# Substitutions in a minibinder against an RCK C-terminal domain-containing protein

The target is an RCK C-terminal domain-containing protein from Actinomycetes.

Target sequence: MEVEQTVLPGIGLRHEFTTRSGRRIGIVSHRTGRRDLVIYDPDDPDRACETVKLNDEEADALVELLGAPRIVQRLNALHRDVEGLVSLQLPIPSGSRYDGRPMGDARVRTRTGASIVAVVRSGQVVASPGPEFVLAGDDVVVVVGSPESTAAVADIFSHG

Starting binder sequence: GARARLYRNIRRFDILKAEVLQEEIDRARRAGTRAGRRFAARLEVIRANTLRNIRELEELLRQ

Predicted structure:
Amino acid sequence: MEVEQTVLPGIGLRHEFTTRSGRRIGIVSHRTGRRDLVIYDPDDPDRACETVKLNDEEADALVELLGAPRIVQRLNALHRDVEGLVSLQLPIPSGSRYDGRPMGDARVRTRTGASIVAVVRSGQVVASPGPEFVLAGDDVVVVVGSPESTAAVADIFSHG
Amino acid sequence: GARARLYRNIRRFDILKAEVLQEEIDRARRAGTRAGRRFAARLEVIRANTLRNIRELEELLRQ
């Protein structure tokens, strides 16, 4: 994939590329920090058919939404590089004992030896949590350990 | 025993995790944008927590 860069005097930079499906996409990075997302007409690639203006917060959200899934996949796959480890994703049921409670209340390492390495909330990875992290219903806890230790964690979150 | 082996394996996993996070931090910073720098800063918090977990596992293994 080749990215083209154009200097826009007085404005900023424009970066453009073409997707594998043939759609030309551009980003105009203004010196003020604003981003314009430009989608070009598939029948006239020099003509923009849609432009979306993004403020700093919206651009941050887009970067996280686009970047986080790759990082999650890389992190989840790491257990394959260490003999004897498995990864288990455990949903926290809404209304369960741990809904609204600090993660440390489950005492996962002490009780099982396994490690909680991430929490996924609303499709995004929440920071690698310490024991003070407050769990919420519909969170998915990512656990790494032996097959036996991860099964024990599943029991903890099912029964308490 | 089995607990110590588990801790050694999780420590190795966390070392690999810190390396992946550093690569993604570097990638986000290479964008040269405010959004990239803010994303990198969030990943740095995750990496710092990972390093803390490595130190805790090392302490547990010393016991």
């Amino acid at each position: 994939m080749e990215v083209e860069q154009t200097v826009l005097p007085g404005i900023g930079l424009r970066h453009e590329f073409t997707t594998r499906s043939g759609r030309r996409i551009g980003i105009v990075s203004h010196r003020t920090g604003r981003r314009d997302l430009v989608i070009y007409d598939p029948d006239d690639p020099d003509r923009a058919c849609e432009t979306v203006k993004l403020n700093d917060e919206e651009a941050d959200a887009l970067v996280e939404l686009l970047g986080a899934p790759r990082i999650v996949q890389r992190l989840n796959a790491l257990h394959r590089d260490v003999e004897g480890l498995v990864s288990l994703q455990l949903p926290i049921p809404s209304g369960s004992r741990y809904d609204g409670r600090p993660m440390g209340d489950a005492r996962v390492r002490t009780r099982t030896g396994a490690s909680i390495v991430a929490v996924v909330r609303s499709g995004q990875v929440v920071a690698s949590p310490g024991p003070e992290f407050v769990l919420a219903g519909d969170d998915v806890v990512v656990v790494v350990g032996s097959p036996e230790s991860t099964a024990a964690v599943a029991d903890i979150f099912s029964h308490g | 025993g089995a607990r110590a082996r588990l801790y050694r394996n999780i420590r190795r996993f966390d070392i690999l995790k810190a390396e992946v996070l550093q690569e993604e931090i570097d990638r986000a910073r290479r964008a040269g944008t405010r959004a990239g720098r803010r994303f990198a800063a969030r990943l740095e918090v995750i990496r710092a927590n990972t390093l803390r977990n490595i130190r805790e596992l090392e302490e547990l293994l010393r016991q």

All structures and effects on binding come from a computational model; none is measured.

## The two helices and their connecting loop

The first candidate carries E56W, which replaces a glutamate in binder helix 2 that forms a salt bridge with target R109. Predicted affinity is essentially unchanged, so the starting design remains the parent sequence, the best so far. The tryptophan lies against R109, and this packing may offset the lost charge pair.

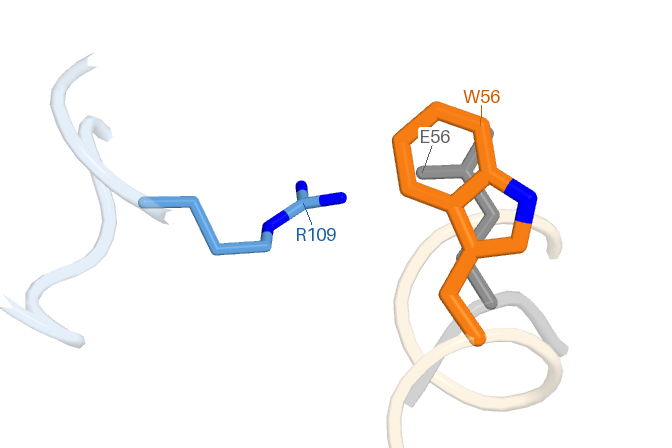
E56W beside target R109, with the old side chain in gray, the new one in orange and the target in blue. Dashes in these pictures mark polar contacts in a single prediction; some don't hold up in repeat predictions, and the text doesn't count them.

In helix 1, I10V shortens a side chain that rests on target A114 and S115. Predicted affinity holds steady, and the substitution is not kept. Valine only grazes target L85, S115 and V144, suggesting that this site tolerates looser packing.

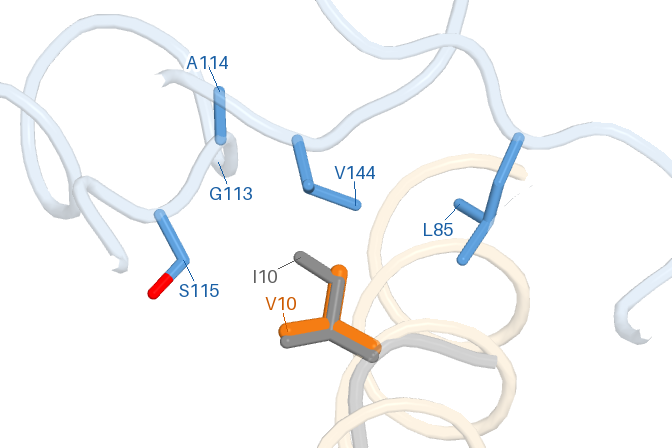
I10V with target L85, G113, A114, S115 and V144.

R34Y replaces a loop arginine paired with target D56. There is no appreciable change in predicted affinity, and arginine stays. The tyrosine leans on target R35 instead, so the salt bridge appears replaceable.

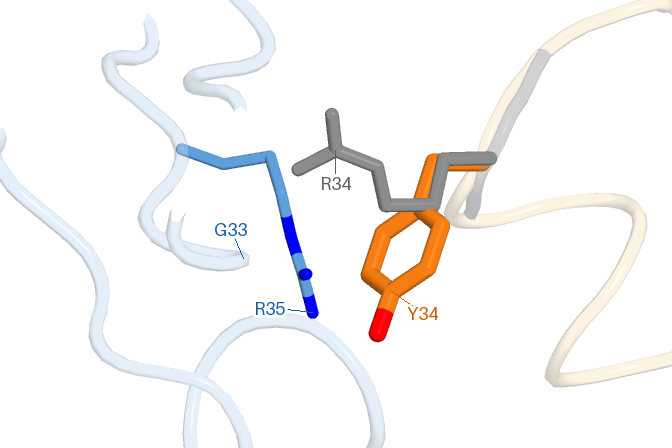
R34Y with target G33 and R35, the old binder superimposed on the new pose.

I46T puts a polar residue where helix 2 meets target A127 and S128. The candidate matches the parent sequence in predicted affinity and is set aside. Threonine retains the A127 contact, while binder T50 gains a hydrogen bond to S128, possibly compensating for reduced packing.

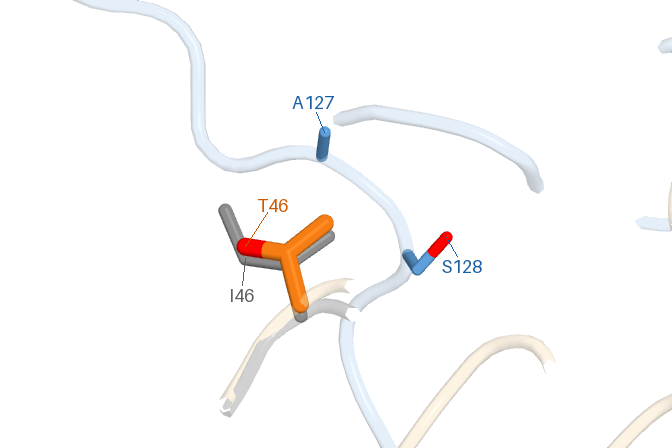
I46T with target A127 and S128.

Back in the loop, T33P replaces a threonine that touches target R35. Predicted affinity increases, and this candidate becomes the parent sequence. Proline makes no lasting target contact; elsewhere, binder K17 gains packing against target V117, and binder I46 loses its contact with target S128. These shifts do not clearly explain the gain. Proline restricts the backbone and may hold the loop in a shape that positions the helices favorably.

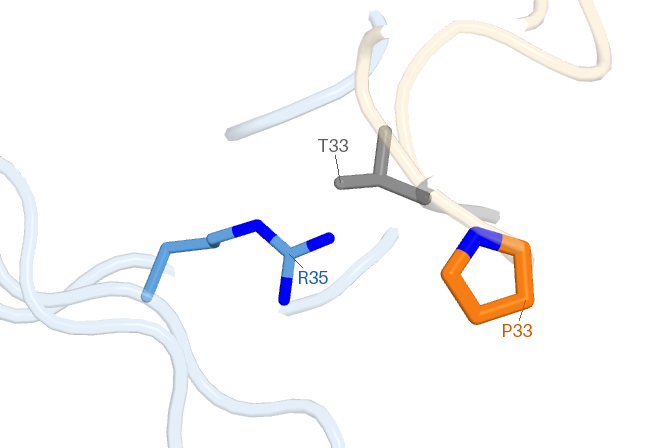
T33P with target R35.

## The start of helix 1 and the face of helix 2

R3Y introduces an aromatic ring where binder arginine contacts target G113. Predicted affinity decreases, and the substitution is dropped. Tyrosine touches both T112 and G113 of the target, so lost packing does not explain the result. A rigid ring may suit this spot less well than a flexible chain.

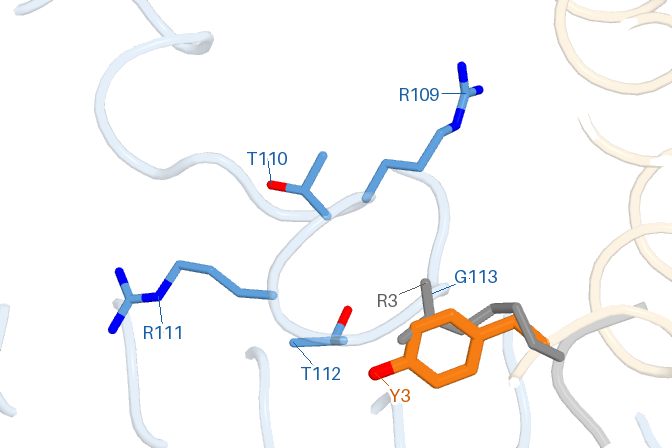
R3Y with target R109, T110, R111, T112 and G113.

N9R replaces an asparagine that, in the starting design, touches target V82 and L85 and hydrogen bonds to the backbone of target E83. Predicted affinity stays level, leaving the parent sequence in place. Arginine preserves the V82 contact and the hydrogen bond, which may be why the two are interchangeable.

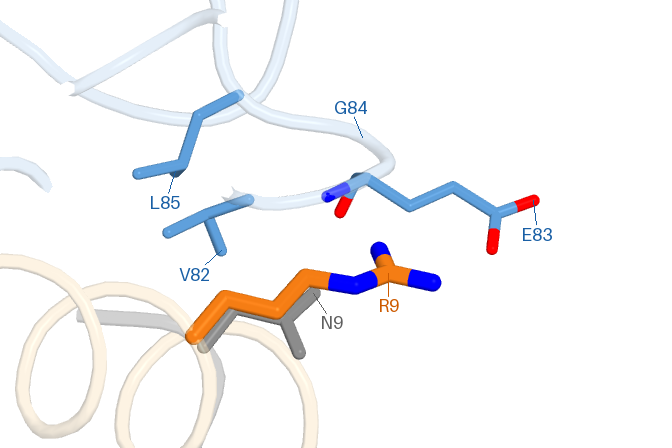
N9R with target V82, E83, G84 and L85.

Binder R42 lies against target E64 and forms a salt bridge with it. With R42F, predicted affinity decreases, so arginine is retained. Phenylalanine merely brushes target V125 and A127, and the missing charge pair is a likely cause.

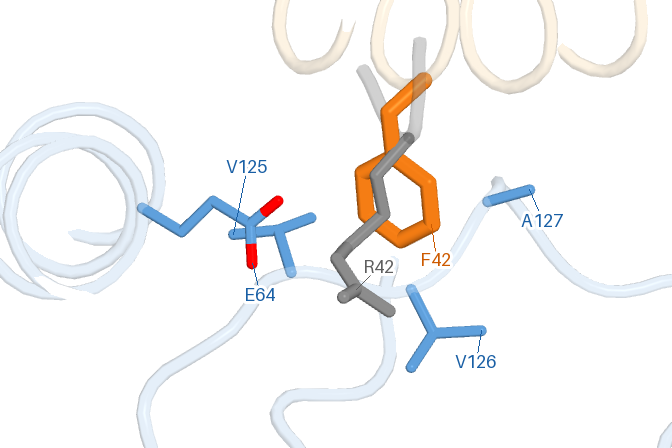
R42F with target E64, V125, V126 and A127.

R42K exchanges the same partner of target E64 for lysine. Predicted affinity is about the same, and the parent sequence stands. Lysine maintains both the packing and the salt bridge. Taken with R42F, this suggests that positive charge matters here more than the particular shape of arginine.

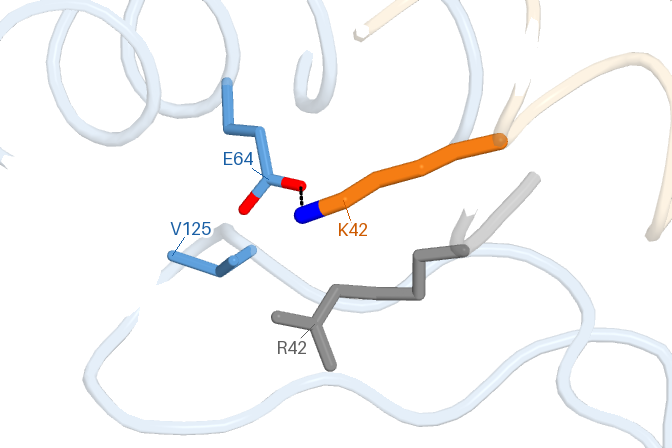
R42K with target E64 and V125.

R3A trims the arginine beside target G113 to a methyl side chain. The substitution is neutral for predicted affinity and is not adopted. Alanine has no persistent target contact. Arginine therefore seems dispensable, and the earlier R3Y penalty more likely reflects the added ring than the lost charge.

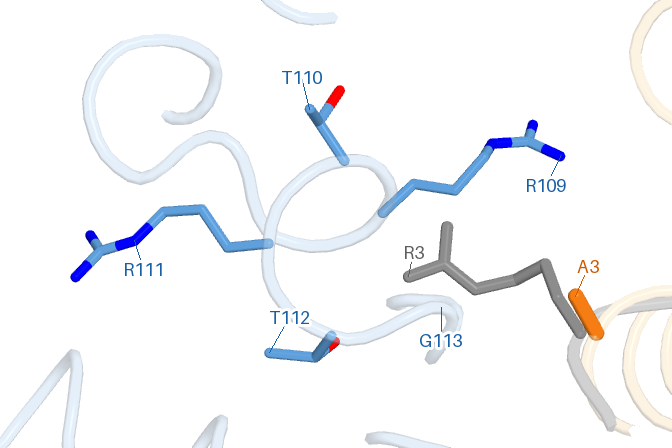
R3A with target R109, T110, R111, T112 and G113.

F39Y adds a hydroxyl to a binder ring seated against V63, E64, G67 and I71 on a target helix. The result is a decrease in predicted affinity, and phenylalanine stays. Tyrosine hydrogen bonds to the G67 backbone, but neither it nor binder L43 now reaches I71, and binder E24 loses its salt bridge to target R74. Accommodating the hydroxyl appears to cost more than the new bond returns.

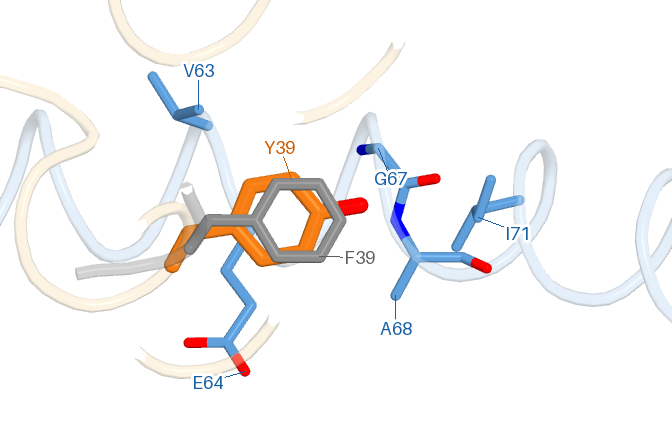
F39Y with target V63, E64, G67, A68 and I71.

Farther along helix 2, N49M replaces an asparagine resting against target P129. Predicted affinity shows little change, and the candidate is not carried forward. Methionine makes the same contact, which suggests that either a polar or a nonpolar side chain can supply it.

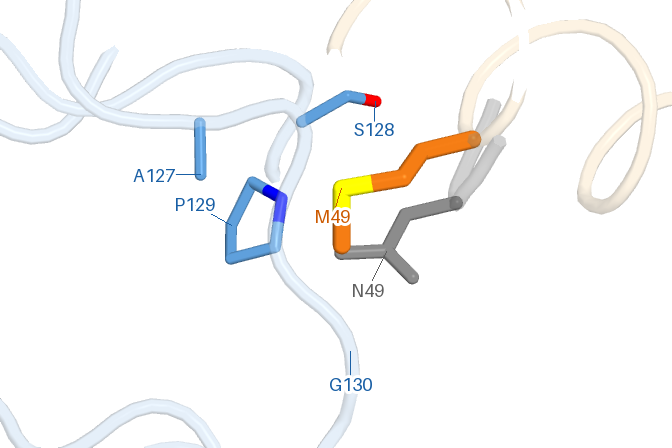
N49M with target A127, S128, P129 and G130.

## The face of helix 1

K17Y replaces a lysine that contacts target L75 and V117 and hydrogen bonds to the V117 backbone. Predicted affinity increases greatly, and the substitution joins T33P in the parent sequence. Tyrosine gives up that bond and settles against target L75 and L78. Binder I10, F13 and F39 also gain contacts with target V144, L75 and A68, respectively, although some packing is lost elsewhere. An aromatic ring probably suits this leucine-lined surface better than a charge, which is costly to remove from water.

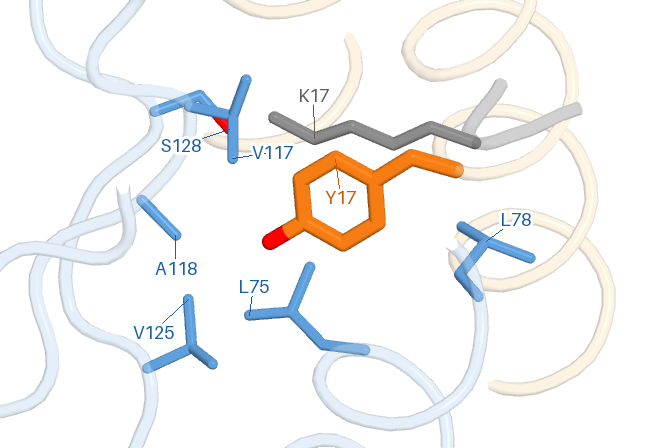
K17Y with target L75, L78, V117, A118, V125 and S128.

N9R is tested again in the new parent sequence, where the asparagine touches only target V82. Predicted affinity is much the same, and asparagine remains. Arginine adds a contact with target G84 and a hydrogen bond to the backbone of target E83, but these additions apparently bring little net benefit.

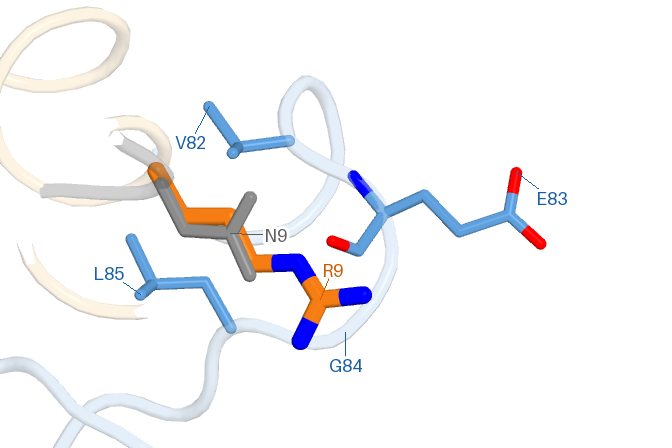
N9R with target V82, E83, G84 and L85.

## The two ends of helix 2

F39E substitutes an acid for the ring that now covers target V63, E64, G67, A68 and I71. Predicted affinity decreases sharply, and the candidate is discarded. Glutamate makes only glancing contact with E64 and G67. Lost hydrophobic packing is the likely cause, perhaps compounded by repulsion from E64. Both substitutions at this position point to a preference for a nonpolar ring.

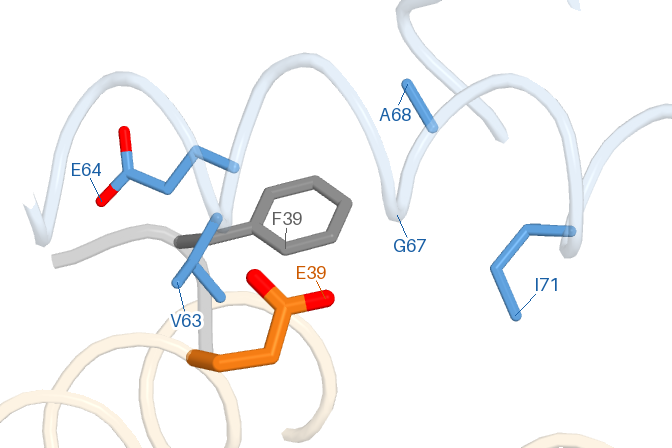
F39E with target V63, E64, G67, A68 and I71.

L57A shortens a leucine that has only marginal contact with target R109. A large decrease in predicted affinity follows, so leucine is kept. Alanine skims R109 too, and direct contact does not explain the loss. Elsewhere, binder R3 loses a hydrogen bond to the R109 backbone, binder Y7 separates from R109, and binder I10 from target V144. The leucine may support the binder's own fold and so help position helix 1.

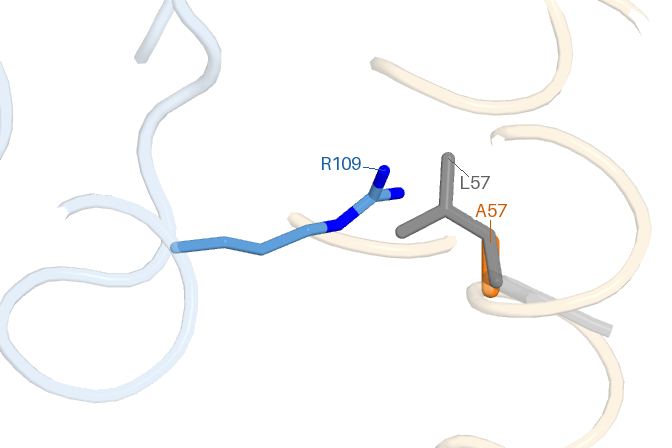
L57A with target R109.

## The whole interface

The best design combines T33P and K17Y. Its predicted affinity is far higher than that of the starting design, and its interface is modelled with confidence.

Final binder sequence: GARARLYRNIRRFDILYAEVLQEEIDRARRAGPRAGRRFAARLEVIRANTLRNIRELEELLRQ

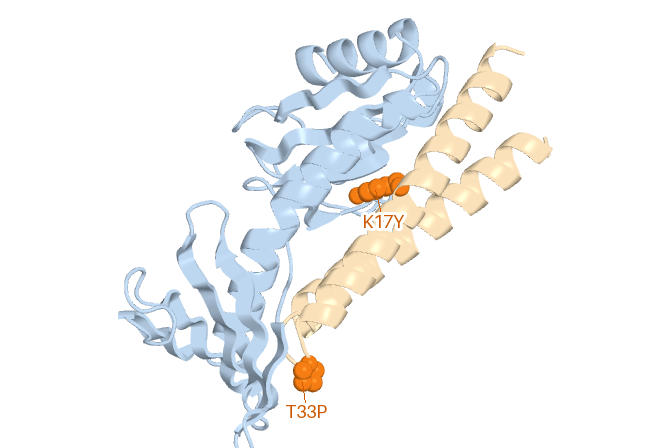
The final complex, with the target in pale blue, the binder in pale orange and the side chains changed by T33P and K17Y as orange spheres.

The predictions favor a binder that covers the target's hydrophobic helical surfaces with aromatic side chains. Tyrosine is preferred to lysine at binder position 17, against target L75 and L78, and phenylalanine is preferred at position 39, against the target helix from V63 to I71. Binder F13 also makes broad hydrophobic contact, and binder E23 and E24 pair with target arginines, though these positions are untested.

Around this core, the predictions favor a positive side chain at binder position 42, opposite target E64. They also favor proline at 33 and leucine at 57, which probably act through the binder's shape. Binder positions 9, 10, 34, 46, 49 and 56 tolerate the substitutions tried without benefiting. The changes to avoid, as modelled, are a hydroxyl or acid at 39, phenylalanine in place of the charge at 42, tyrosine at 3 and shortening to alanine at 57.